# Substitutions in a minibinder against glucose-6-phosphate 1-epimerase

The target is glucose-6-phosphate 1-epimerase from Mesangiospermae.

Target sequence: PFLEYIRAPGGLDKVVLRGRRSCSVEIRLFGGQVTSWKNDHGEELLFVSSKAIKPPKPFRGGIPICFPQFGTQGNLEQHGFARNRLWAIDDNPPPLPVNPAIKAFVDLILKPSEDDLKMWPHSFEFRLRIALGAGGDLSLTSRIRNTNTDGRPFSYTFAFHTYFSVSDIR

Starting binder: GKKKVKELILPAEVEIGPLPDTPVEYELTIIQFPDGRVEVYKKAISELNPDAVKMKPPRIIIPRYEEEVN

Modelled complex:
């Protein structure tokens, strides 16, 4: 199958996207974090620390999502809280991609908890589309919407923080 | 050969709001290719003022190398 949901005792754990050949992408719902990206030869392209930290602590490696704070530029913990939260499958996703090269995708969503709002008092919807193309390319689309009802704007800093595994220096 | 780590960091600073002079939503698409190339696409949603989007460009990515221990 092009899309596979993997469950654990606590509920939905991961999503796997597969191409026709050996390429694949694995996304952990905790953090909305890509934890594996393999090319058409089945070779892992991402670095994951051999000392990986299990939830609820940040997972080092793959593609962490830094939101609403990149680095220490603000009052939150380093790289913000999004990578330390359980994301959900988006029940009301954006329109389907018009790009015919996209072969598999999943839409995730993060909304603030009451605790998140205490630390960062701004209402948002963070939608994330992760897509795998025909050539094994990986597409990440972040859509961040201000949902404050009081008309207040907010600012954020953000990053996709990809850890590539390289076999050698050329 | 030895395993190495290369970091790709695509930061952004964005202001969004439900006000006439700010976008209500910001969309950032990154396409990463197996050979290491990256394409970046940005789209701001503002129905009242298309010039209201204030976004610093993504910082230039400075690759970092980290040898795997073991």

Every structure and every effect on binding described here is computed, not measured.

## Variant 1: E7W and L28T

Together, E7W and L28T are predicted to be neutral, so neither is kept. In the binder's first strand, Glu7 lies against target His161 and Tyr163, whereas tryptophan meets Phe164. In the second strand, Thr28 keeps the backbone hydrogen bond to target Ser142 but loses leucine's contacts with Phe158 and Phe160.

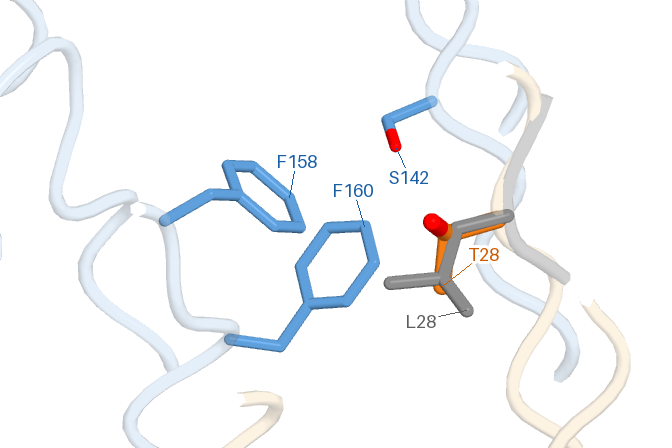
L28T beside target Ser142, Phe158 and Phe160, with the old side chain gray, the new one orange and target residues blue. Only one of the repeated predictions is pictured each time, with dashes for its possible hydrogen bonds; some don't hold up in repeat predictions, and the text doesn't count them.

## Variant 2: P11I, Q32L and N49H

With P11I, Q32L and N49H, the binder scores far above the start and becomes the parent sequence. Leu32 gives up glutamine's hydrogen bond to target Thr162 and rests against Trp37 and Phe164, aromatic neighbours that suit a nonpolar side chain. Ile11 still touches target Phe70, and removing proline may regularize the first strand. Binder loop position 49 makes no lasting contact either way. No substitution can be credited alone.

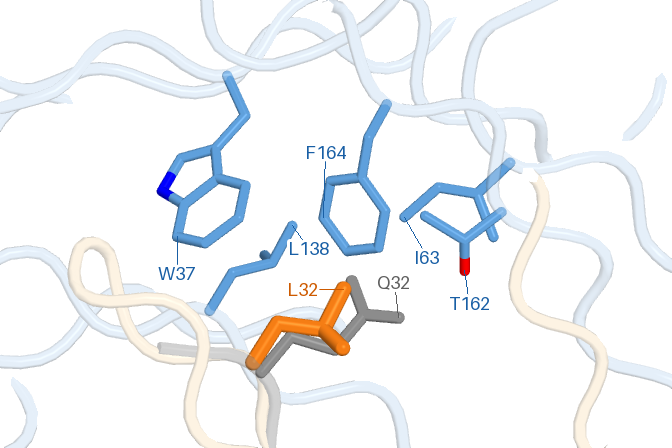
Q32L among target Trp37, Ile63, Leu138, Thr162 and Phe164.

## Variant 3: L10F and V24Q

Introducing L10F and V24Q gives a poorer predicted binder, and the parent sequence stays. Phe10 keeps leucine's contacts with target Phe160 and also reaches Thr162. Gln24 engages target Arg145 and the Asn146 backbone, which valine only grazes. Meanwhile, binder Ala12 and Pro18 lose contacts, suggesting that the added bulk disturbs the fit elsewhere.

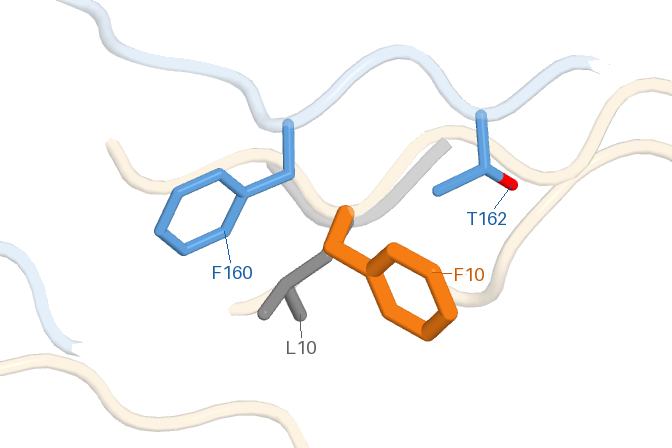
L10F beside target Phe160 and Thr162.

## Variant 4: G1N, E7M and L28T

The combination of G1N, E7M and L28T ranks lower and is dropped. Met7 stays against target His161 and Tyr163 but cannot form the salt bridge that Glu7 now makes with target Arg60. Thr28 offers target Phe158 less hydrophobic surface than leucine, while binder position 1 hardly participates. Either loss could matter, although L28T was tolerated in variant 1.

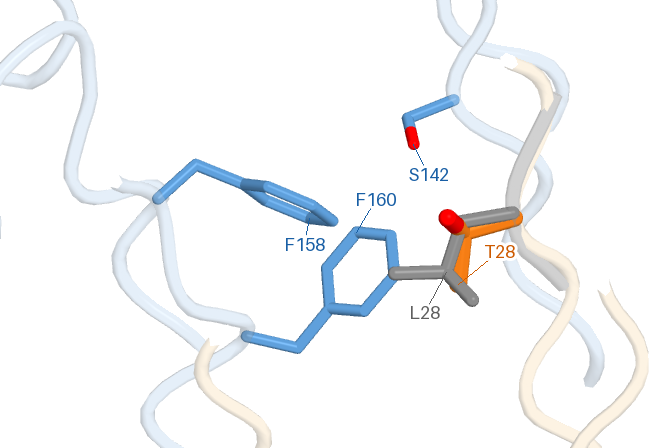
L28T near target Ser142, Phe158 and Phe160.

## Variant 5: T29Q, I31R and L32Y

T29Q, I31R and L32Y leave the ranking about the same and are not adopted. Along the binder's second strand, Gln29 preserves a hydrogen bond to target Thr141, and Arg31 adds a salt bridge to target Asp137. The larger Tyr32 reaches target Ile63 and hydrogen-bonds to Thr162. The cost of taking polar groups out of water may offset these additions.

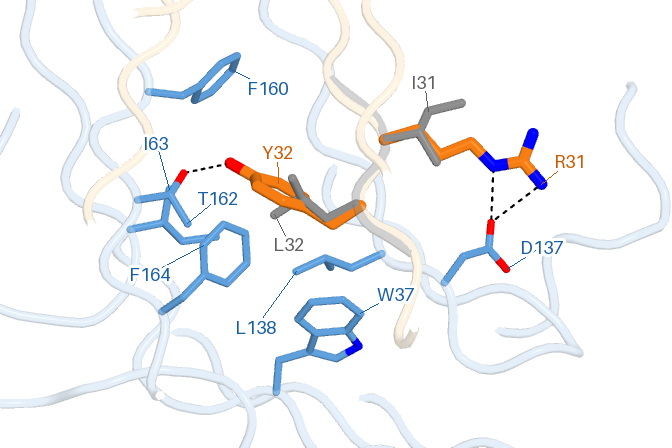
L32Y and I31R with target residues including Trp37, Ile63, Asp137 and Thr162.

## Variant 6: K2A, E15G and E27R

The variant carrying K2A, E15G and E27R scores far below the parent sequence and is discarded. It cannot be placed reliably on the target, so its contacts are unknown. In the parent sequence, Glu27 pairs with target Arg143, which an arginine would probably repel. Glycine at position 15 may loosen the binder's first strand. Binder Lys2 bonds to target Asp168 through its backbone, as alanine could in principle.

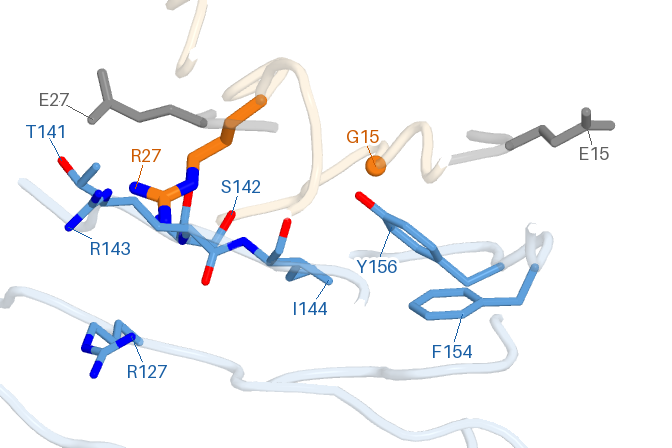
E27R and E15G, laid onto the parent sequence's pose, near target Thr141, Arg143, Phe154 and Tyr156.

## Variant 7: K6I, E13R and I16P

As a group, K6I, E13R and I16P are predicted to be deleterious and are not retained. Binder Ile16 makes backbone hydrogen bonds to target Asn146 and Phe154 and leans on Tyr156. Proline, which lacks an amide hydrogen and constrains the backbone, loses these interactions and is the likeliest cause. Ile6 keeps its backbone bond to target Phe164, and Arg13 still touches target Thr157.

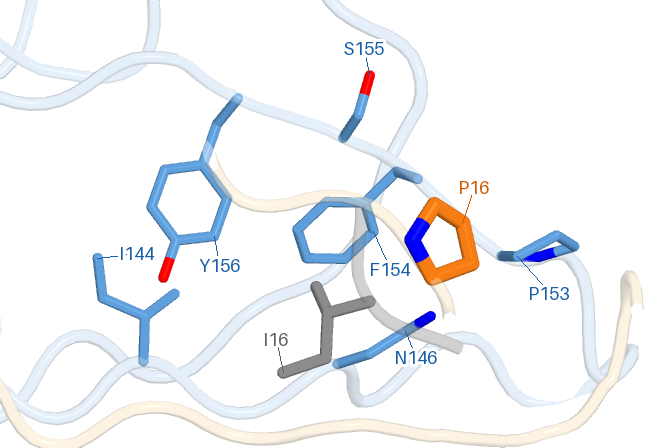
I16P near target Asn146, Pro153, Phe154, Ser155 and Tyr156.

## Variant 8: F33G and P34K

With F33G and P34K, the binder scores about level with the parent sequence, which stands. At the end of the second strand, Gly33 largely releases target Asp137. Lys34 gives up proline's contact with target Trp37 but hydrogen-bonds to Gly135 and Asp137. Binder Arg37 also gains a salt bridge to target Asp137, so polar gains may balance lost packing.

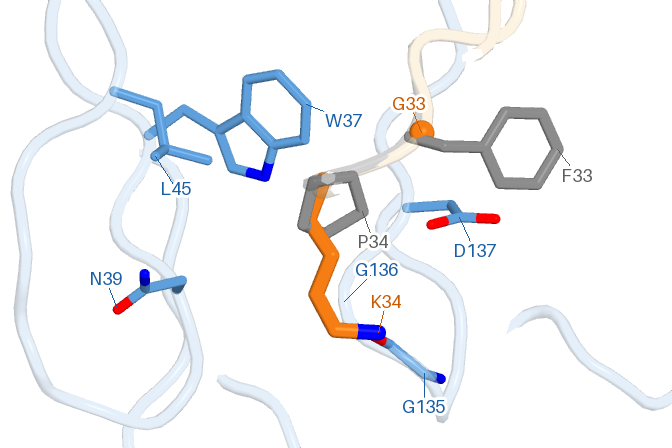
P34K and F33G near target Trp37, Gly135, Gly136 and Asp137.

## Variant 9: K2F and I30L

K2F with I30L is predicted to be neutral and is set aside. Leu30 reproduces isoleucine's backbone bond to target Leu140 and its contact with Phe160, while Phe2 loses the hydrogen bonding to target Asp168. The bridge from binder Glu7 to target Arg60 also disappears, so it does not seem essential.

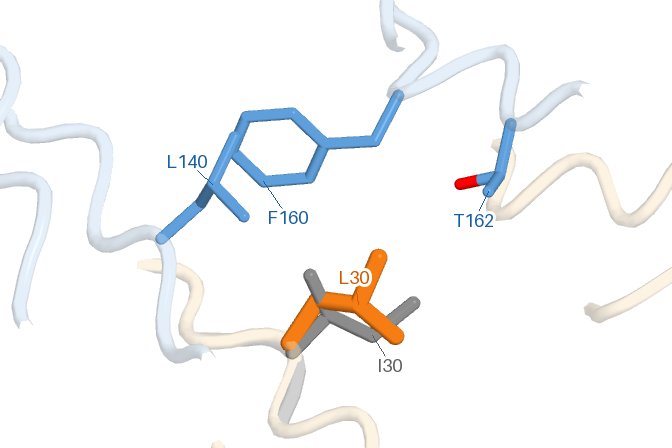
I30L beside target Leu140, Phe160 and Thr162.

## Variant 10: E7L and L10M

Combining E7L and L10M makes a poorer predicted binder, so neither goes forward. Leu7 remains against target His161 and Tyr163 without the bridge to Arg60, and Met10 keeps leucine's contacts with target Phe160. Since variant 9 loses that bridge without penalty, the contacts do not fully explain the decline; methionine's greater flexibility may contribute.

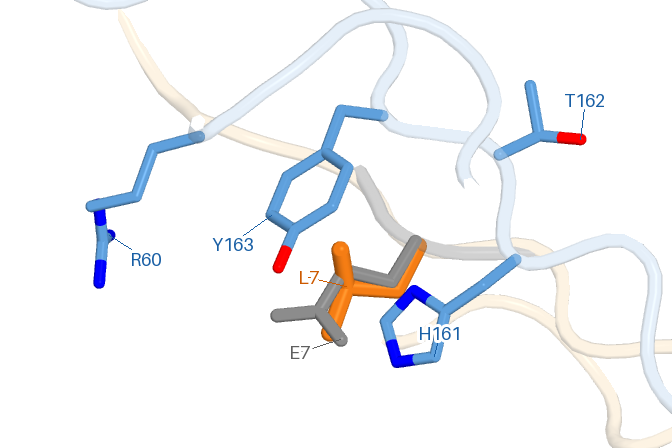
E7L near target Arg60, His161, Thr162 and Tyr163.

## Variant 11: G1L, L10E and L28T

A binder with G1L, L10E and L28T ranks lower, leaving the parent sequence in place. Glu10 holds the backbone bond to target Phe160 but loses the side-chain packing, plausibly because a carboxylate suits that aromatic surface poorly. Thr28 shifts from target Phe158 to Phe160, and binder Leu1 remains peripheral. Binder Glu7 also loses its salt bridge, so several changes may share the cost.

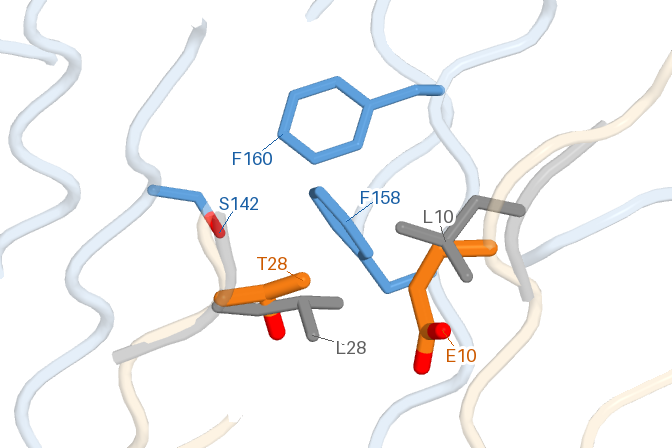
L28T and L10E beside target Ser142, Phe158 and Phe160.

## Variant 12: K4N and V5E

K4N and V5E bring no appreciable change in rank and are left out. Asn4 keeps the backbone bond to target Val166 and touches Phe47. Glu5 trades valine's contact with target Tyr163 for a salt bridge to Arg60, apparently an even exchange.

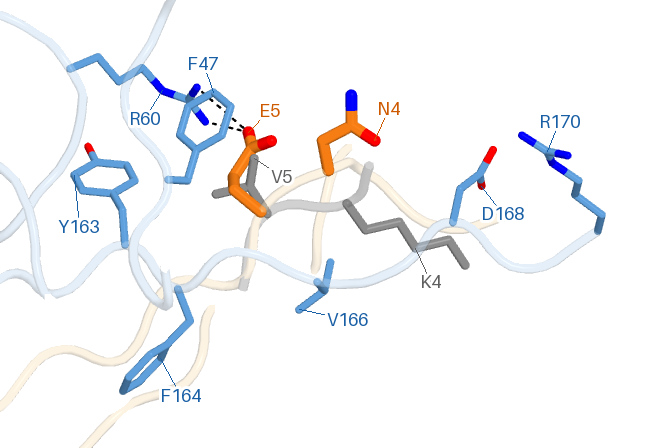
V5E and K4N near target Phe47, Arg60, Tyr163 and Val166.

## Variant 13: P18A and K42D

The pair P18A and K42D is predicted to be beneficial and enters the parent sequence. In the loop after the first strand, Ala18 stays near target Asn146 and Gly151 and exchanges Arg152 for Asn148. Binder Gly17 gains a backbone hydrogen bond to target Asn146, perhaps because the loop can relax without proline. Binder position 42, in the third strand, has no persistent target contact but could act indirectly.

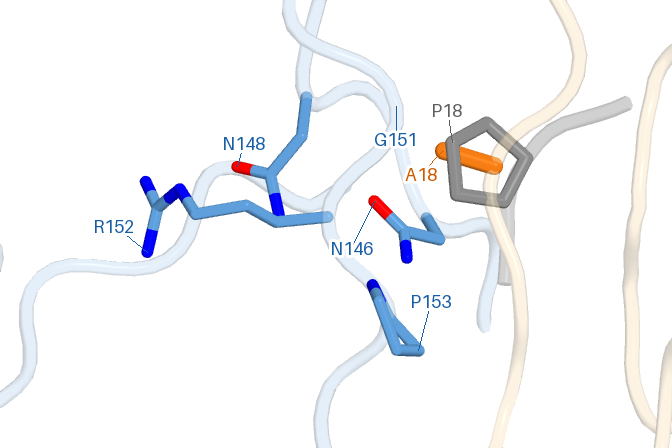
P18A beside target Asn146, Asn148, Gly151 and Arg152.

## Variant 14: I11L and T29A

After I11L and T29A, the binder ranks alongside the parent sequence, which is retained. Leu11 covers target Phe70 as isoleucine does. Ala29 still touches target Thr141 but lacks the hydroxyl for a hydrogen bond, suggesting that this bond contributes little.

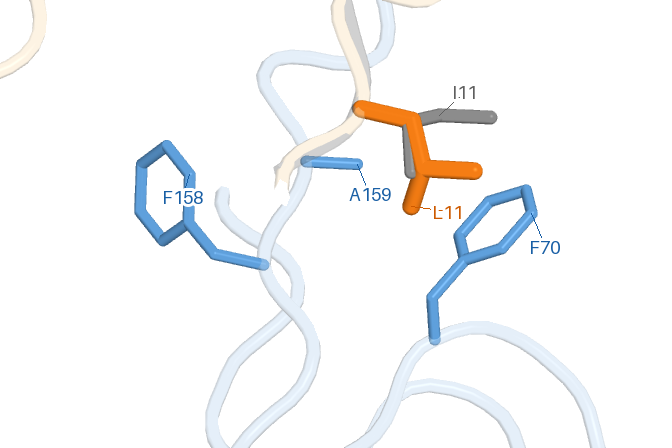
I11L near target Phe70, Phe158 and Ala159.

## Variant 15: L8E and I30M

The predicted effect of L8E with I30M is neutral, and neither is kept. Glu8 preserves the backbone bond to target Thr162 and lies against Phe164, presumably through its methylene groups. Met30 supplies another nonpolar partner for target Phe160 while remaining paired with Leu140.

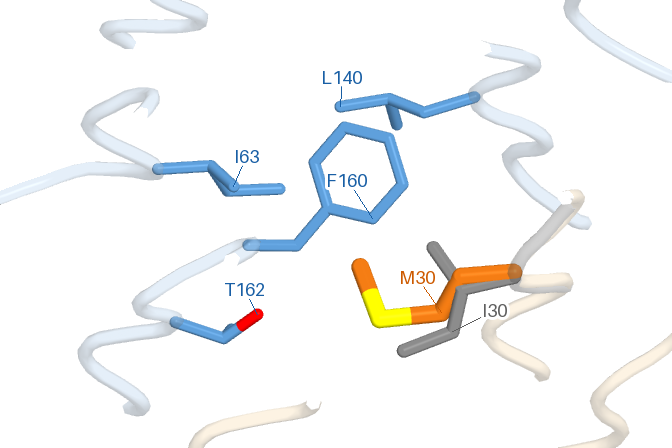
I30M among target Ile63, Leu140, Phe160 and Thr162.

## Variant 16: L48G and P63K

L48G and P63K yield a better predicted binder, and both are carried forward. Neither position, in a loop and the fifth strand respectively, contacts the target steadily before or after. However, binder Arg64 now meets target Ile169 and hydrogen-bonds to the Arg170 backbone. Removing the neighbouring proline may allow this, although the effects of the two substitutions cannot be separated.

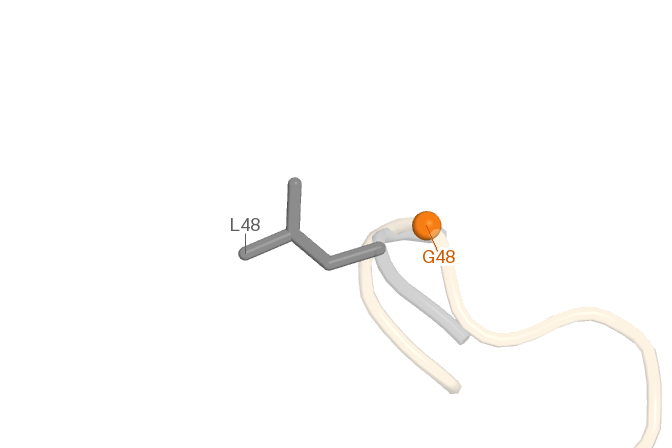
L48G, with no target residue close enough to be drawn.

## The resulting design

The best design combines P11I, P18A, Q32L, K42D, L48G, N49H and P63K. It scores far above the start, and its interface is predicted with confidence.

Final binder: GKKKVKELILIAEVEIGALPDTPVEYELTIILFPDGRVEVYDKAISEGHPDAVKMKPPRIIIKRYEEEVN

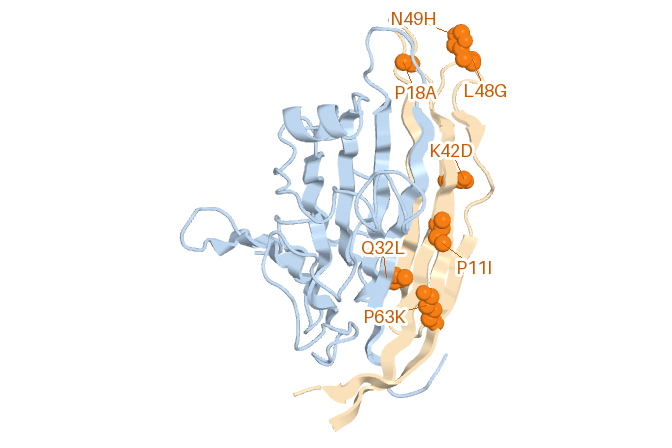
The final complex, with the target pale blue, the binder pale orange and side chains that differ from the start as orange spheres.

## What this target wants from a binder

The predictions favor two binder strands paired with the target backbone: even positions 4 to 16 run along target Val166 to Phe154, and even positions 24 to 32 along target Asn146 to Leu138.

Aliphatic side chains suit the aromatic surface here. Binder Leu10, Leu28 and Ile30 cover target Phe160, Ile11 meets target Phe70, Ile16 meets target Phe154 and Tyr156, and Leu32 meets target Trp37 and Phe164. Binder positions 11 and 30 accept similar nonpolar residues, and position 32 tolerates tyrosine. Acidic binder residues at 25 and 27 complement target Arg143 and Arg145.

Each improvement includes the removal of a binder proline, at 11, 18 or 63, although never in isolation. With the same caution, the predictions argue against replacing binder Leu10, placing proline at 16, or combining arginine at 27 with glycine at 15. Variants that add salt bridges to target Asp137 or Arg60 without removing those prolines bring no predicted gain.